Biochemist: What is the target, and where does the binder sit?

Structural biologist: It is an HTH cro/C1-type domain-containing protein. The binder, a nanobody, is modelled against a mostly helical surface where leucines and alanines lie among charged side chains. All structures and binding effects here, however plausible, are computed rather than measured.

Biochemist: The target sequence is: MGRMVRTPLTPEERERGERLGLLLREARGGRSMAEVAAAAGVSAETLRKIETGRAPTPAFFTVAALAGALGLSMDDLVARCALVPV

The starting nanobody, numbered sequentially along its chain, is: QVKLEESGGGLVQAGGSLRLSCAASGSTSSILLMGWFRQAPGKEREFVADIIPRIDKTYYADSVKGRFTIYRDNYKNTVYLQMNSLKPEDTAVYYCNALVTRKGQSYWGQGTQVTVSS

A model of the two together, with the target as the first chain:
């Protein structure tokens, strides 16, 4: 069964992903997408999709690598993104 | 290090208004976002609202949308929470919080009590 066999995201799930992407984008600040993506072991295109909310459910280890590259704790990210209303 | 100083809490009748303030000092250029959580007795701390200062992007818990407004003073590193149409269920200790990017740390104020009487 492929990764894409699932129901459509709810508005709340989509908003949570957009919130995550926004936080990562702001934490990156003036650093280049290429630099941060390389530090996290992802392509710049993958990072762009995550930051813009086009990939709203990134894999856990992808988020962990990005958080590390950006100096964010996973606990703080979870708290801020888990605060998206249900 | 970031230090947060809250003010503006107090006792107010239902339907009334209060404005909370949170002034940030120290290494404020590293602040990614600032906002408010609250904790009522016997309940878990819950998110209320936050703002990303660079882009003035705000975000609210559903329970406060339309009643609470968060905004900032660009020159004083101060964030305000205007609380209108207060209800007894808004009674809680309100905590200012700042998320910073370096070292993955968030900072908390000491909390300010808001009590809404019926």
């Amino acid at each position: 069964m492929g990764r894409m066999v699932r129901t459509p995201l709810t508005p709340e799930e989509r908003e949570r992903g957009e919130r995550l992407g926004l936080l990562l984008r702001e934490a990156r600040g003036g650093r280049s997408m290429a630099e941060v993506a390389a530090a996290a072991g992802v392509s710049a295109e993958t990072l762009r999709k995550i930051e813009t909310g086009r990939a709203p459910t990134p894999a856990f280890f992808t988020v962990a690598a990005l958080a590390g590259a950006l100096g964010l704790s996973m606990d703080d990210l979870v708290a801020r993104c888990a605060l998206v209303p249900v | 290090q970031v230090k947060l100083e809250e003010s503006g809490g107090g006792l107010v009748q239902a339907g009334g208004s209060l404005r909370l303030s949170c002034a940030a000092s120290g290494s404020t250029s590293s602040i990614l976002l600032m906002g408010w959580f609250r904790q009522a007795p016997g309940k878990e701390r819950e998110f209320v609202a936050d703002i990303i200062p660079r882009i003035d992007k705000t975000y609210y818990a559903d329970s406060v949308k339309g009643r609470f407004t968060i905004y900032r003073d660009n020159y004083k590193n101060t964030v305000y929470l205007q609380m209108n149409s207060l209800k007894p269920e808004d009674t809680a200790v309100y905590y200012c919080n700042a998320l910073v990017t370096r070292k993955g740390q968030s900072y908390w104020g000491q909390g300010t009590q808001v009590t809404v009487s019926s």

Is the nanobody's L33F/Y59V variant predicted to bind more tightly or more loosely?

Structural biologist: L33 in CDR1 rests against target R80, and Y59 in CDR2 against target E15. Predicted binding is looser. F33 meets target L23 instead, and V59 meets target R19, but neither edit can be blamed alone.

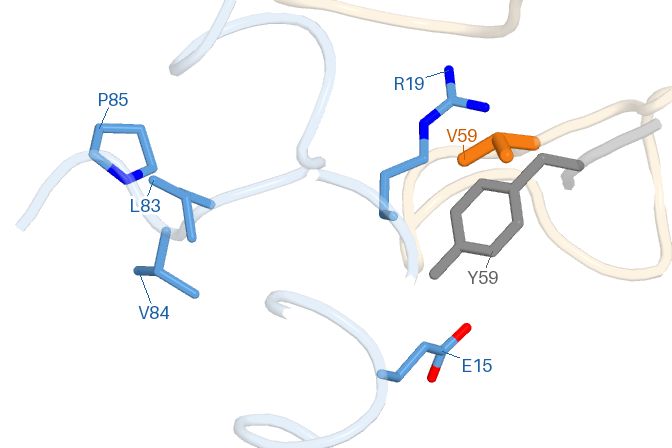
Y59V near target E15 and R19, with the old side chain gray, the new one orange and target residues blue. In every panel, a dashed line is a polar contact in that particular model; the text counts only contacts that most of the models share.

Biochemist: How does I52A affect the modelled thermodynamic favourability of binding?

Structural biologist: I52, in CDR2, lies against target L22 and E26. Computed favourability goes down. The variant has no reliable pose, though alanine is probably too short to cover that patch.

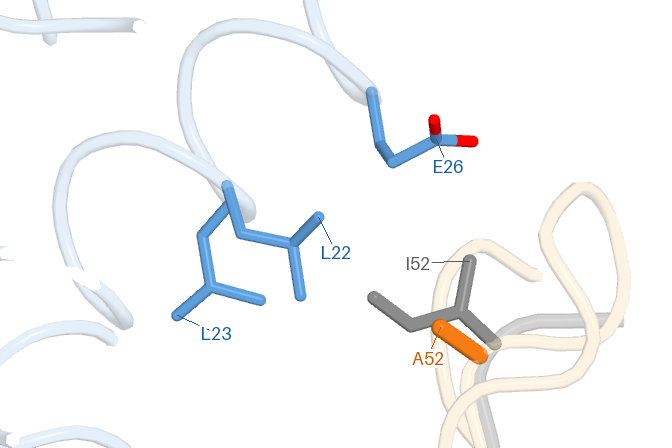
I52A beside target L22, L23 and E26.

Biochemist: What does I55Y/Y59Q/G104H do to computed affinity?

Structural biologist: I55 and Y59 touch target E26 and E15 respectively, while G104 in CDR3 bonds backbone to backbone with target G71. Predicted affinity falls. Y55 hydrogen-bonds to target R25 and E26, Q59 to the target R80 backbone, and H104 adds packing on target G71. However, binder I52 loses target E26 and binder L99 loses target R80, which may outweigh the gains.

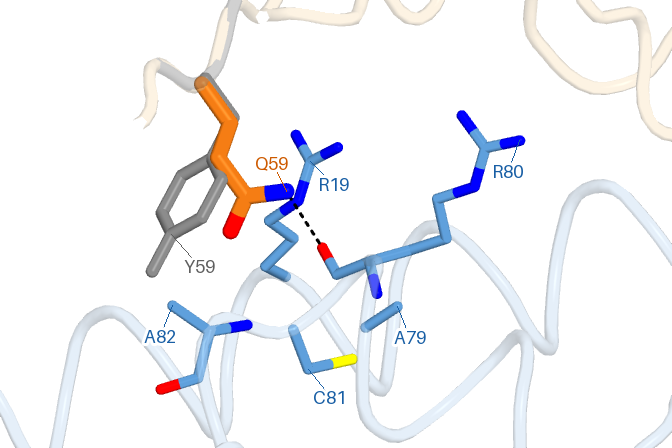
Y59Q near target R19 and R80, with the old binder laid onto the new pose.

Biochemist: Is predicted binding tighter or looser with D50I/Y59N?

Structural biologist: D50 in CDR2 forms a salt bridge with target R19, and Y59 touches target E15. Modelled binding is far looser, with no dependable pose. Isoleucine cannot pair with arginine's charge, which plausibly contributes.

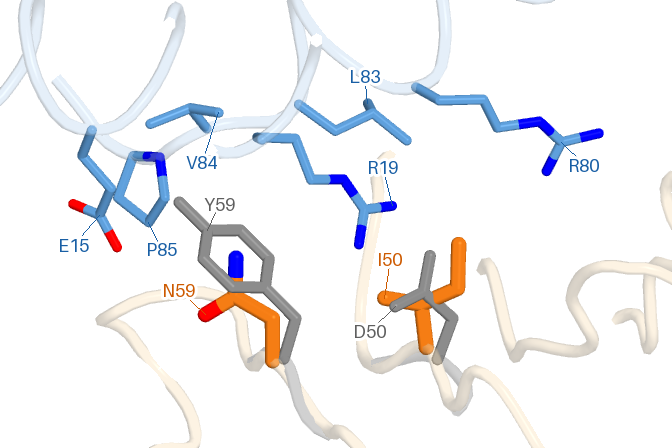
D50I/Y59N laid onto the earlier pose, near target E15, R19 and R80.

Biochemist: How does computed favourability respond to Y59E/L99A/R102L?

Structural biologist: Y59 touches target E15. In CDR3, L99 lies against target D76 and R80, while R102 has no lasting partner. Predicted favourability drops sharply, and the pose is uncertain. Alanine may leave a gap, and glutamate may repel target E15.

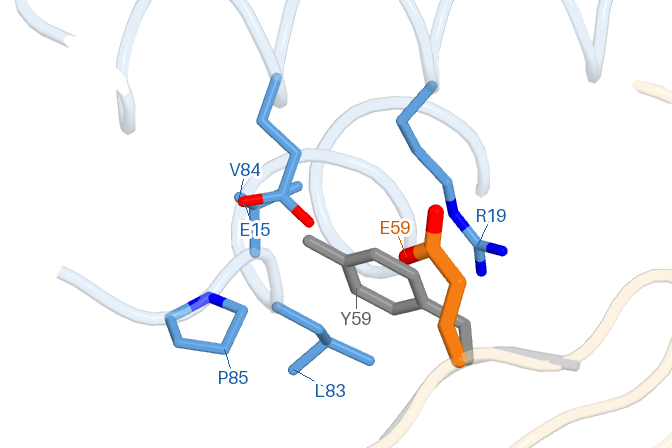
Y59E laid onto the earlier pose, near target E15 and R19.

Biochemist: What does Y59D alone do to predicted affinity?

Structural biologist: It replaces the ring beside target E15, and lowers expected affinity. D59 touches target R19 without forming a salt bridge, suggesting that tyrosine's broad surface is worth more here than a negative charge.

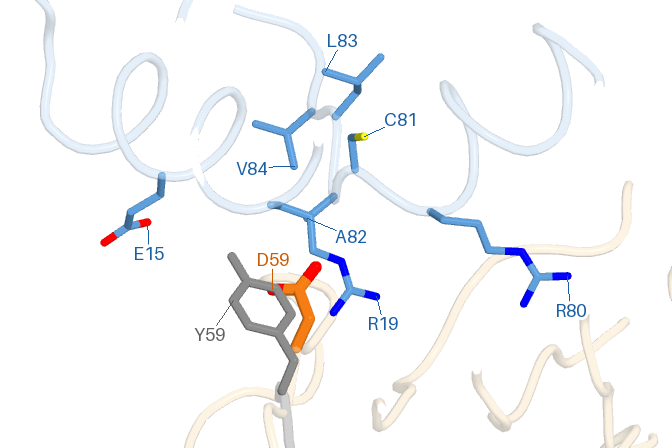
Y59D near target E15, R19 and R80.

Biochemist: Is D50E expected to tighten or loosen binding?

Structural biologist: The aspartate pairs with target R19, and lengthening it loosens predicted binding. E50 bridges to both target R19 and R80, so the contacts don't explain the loss.

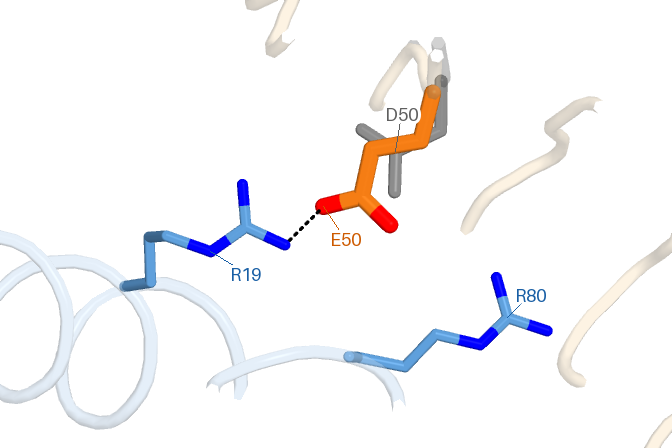
D50E with target R19 and R80.

Biochemist: How is modelled favourability affected by I52S?

Structural biologist: This again removes the isoleucine against target L22 and E26, and computed favourability declines. No pose is trustworthy, but since alanine and serine both lose, hydrophobic bulk probably matters here.

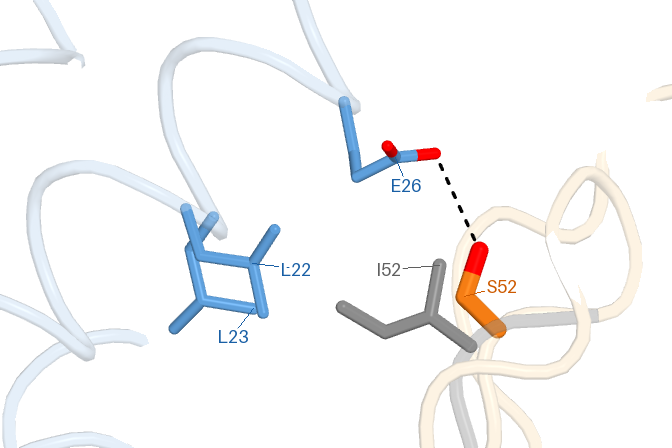
I52S beside target L22, L23 and E26.

Biochemist: What happens to computed affinity with L33W?

Structural biologist: L33 leans on target R80, and the edit lowers predicted affinity. The tryptophan cannot be placed with confidence; it may be too large, which would also fit the phenylalanine variant.

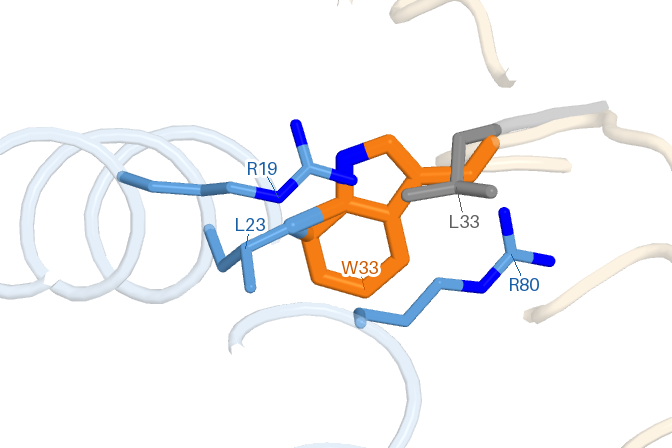
L33W near target R19, L23 and R80.

Biochemist: Is L33A/T101V/Q105K expected to bind more tightly or more loosely than the parent sequence?

Structural biologist: L33 contacts target R80; in CDR3, T101 rests on target A27 and Q105 grazes target D76. The variant is predicted to bind more tightly, and becomes the parent sequence. A33 only brushes target R80, V101 keeps target A27, and K105 skims target S73 and D76. Binder D50 gains a salt bridge to target R80, although binder D62 and R102 now approach like charges, target E12 and R31. Alanine may give target R80 room, and valine may suit the nonpolar target A27, but no edit is isolated.

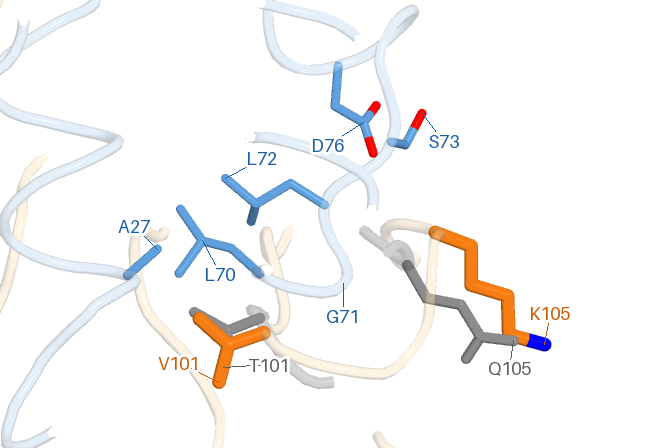
T101V/Q105K near target A27, S73 and D76.

Biochemist: How does R102G change the predicted favourability of binding?

Structural biologist: R102 sits near target R31, while its backbone hydrogen-bonds to those of target L70 and G71. Computed favourability goes up, and the edit is carried forward. Glycine keeps those bonds, and binder framework residue F47 gains contact with target R80. Relief of repulsion between the arginines is a likely reason.

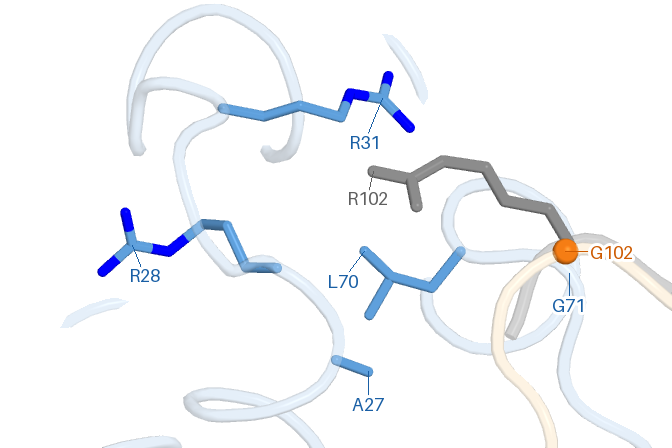
R102G near target R31, L70 and G71.

Biochemist: What does R54Y/L99I/G102Y do to modelled affinity?

Structural biologist: R54 in CDR2 forms a salt bridge with target E26, L99 now touches target L72, D76 and R80, and G102 makes those backbone bonds. Predicted affinity falls steeply, leaving no reliable pose. Losing the charge pair could contribute, as could reshaping CDR3.

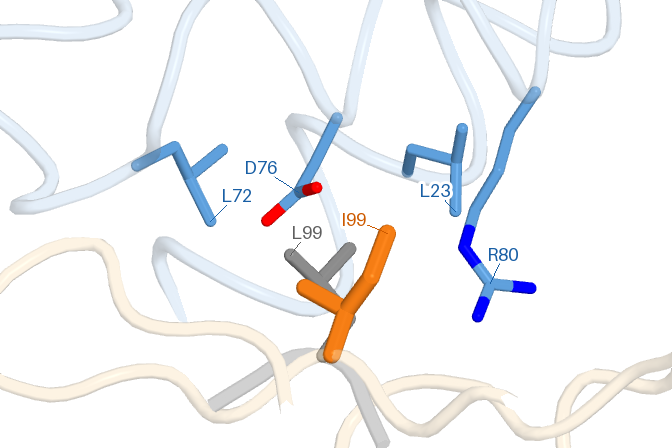
L99I among target L23, L72, D76 and R80.

Biochemist: Is D50N/K57S/Y59N predicted to be a tighter or looser binder?

Structural biologist: D50 pairs with target R19 and R80, K57 lies on target L22, and Y59 touches target E15 and R19. Binding is expected to be much looser. The new contacts are uncertain, but neutralising the acid shared by those arginines and shortening the other side chains probably weakens CDR2's modelled hold.

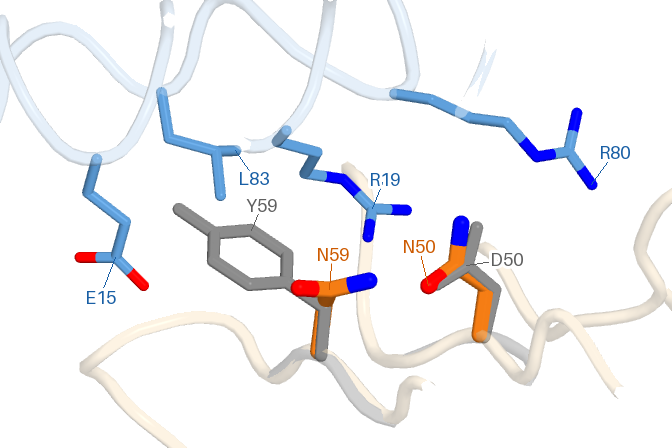
D50N/Y59N laid onto the earlier pose, near target E15, R19 and R80.

Biochemist: Which way does computed favourability move with A33L/R54Q/L99F?

Structural biologist: A33 grazes target L23 and R80, R54 pairs with target E26, and L99 contacts target L72, D76 and R80. Modelled favourability goes far down. L33 presses on target R80, Q54 hardly reaches target E26, and F99 adds target L77. Binder D50 and F47 lose target R80, and binder F37 loses target A79. Crowding around that arginine may compound the lost charge at binder position 54.

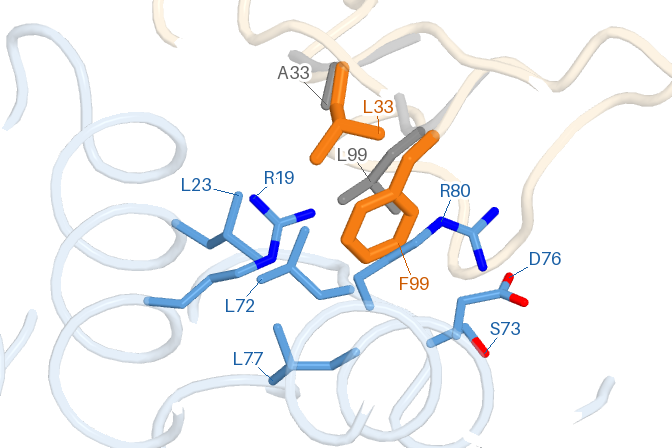
A33L/L99F near target L23, L77 and R80.

Biochemist: What does G104R do to expected affinity?

Structural biologist: G104 bonds to the backbone of target G71. Predicted affinity holds about steady, so the parent sequence stays. R104 keeps that bond, packs against target G71 and hydrogen-bonds to the target G68 backbone. Losses elsewhere may cancel this: binder F47, L99 and G102 give up contacts with target R80, L72 and L70 respectively.

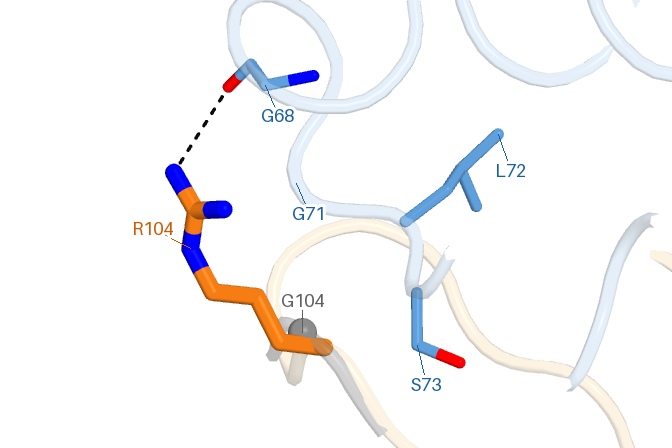
G104R beside target G68 and G71.

Biochemist: Is P53V/G104F predicted to bind more tightly or more loosely?

Structural biologist: P53 in CDR2 has no consistent target contact, and G104 has its backbone bond to target G71. Predicted binding is tighter, and both edits are kept. V53 still lacks a steady partner, while F104 retains the bond and lies over target G68 and G71. Binder L99 loses target L72, and binder R54 nears the like charge of target R25. Glycines leave backbone exposed for a flat ring to cover, which may explain the gain, though P53V could contribute.

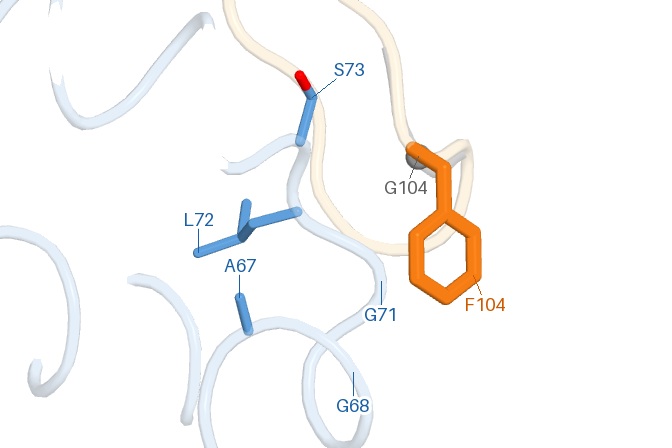
G104F beside target A67, G68 and G71.

Biochemist: Which design comes out best overall?

Structural biologist: The one carrying L33A/P53V/T101V/R102G/G104F/Q105K, with a confidently modelled interface and far better predicted binding than the start.

Its sequence is: QVKLEESGGGLVQAGGSLRLSCAASGSTSSILAMGWFRQAPGKEREFVADIIVRIDKTYYADSVKGRFTIYRDNYKNTVYLQMNSLKPEDTAVYYCNALVVGKFKSYWGQGTQVTVSS

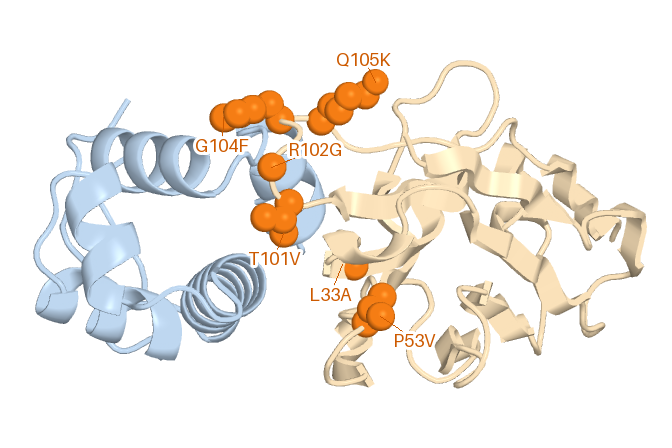
The final complex, with the target pale blue, the binder pale orange and side chains that differ from the start as orange spheres.

Biochemist: So what does this target want from a binder?

Structural biologist: In CDR2, the predictions favour aspartate at 50 facing target R19 and R80, hydrophobic bulk at 52 against target L22 and L23, tyrosine at 59, and probably arginine at 54 for target E26. In CDR3, they favour keeping leucine at 99 against target D76 and R80, with backbone hydrogen bonds from 102 to 104 along target L70 and G71. Alanine at 33, valine at 101 and phenylalanine at 104 also appear suitable, though each arrives with other edits.

They disfavour aromatic bulk at binder position 33, small residues at 52, a positive charge at 102 near target R31, and even the conservative D50E. Extra contacts alone don't ensure better predicted binding, especially when existing packing is lost.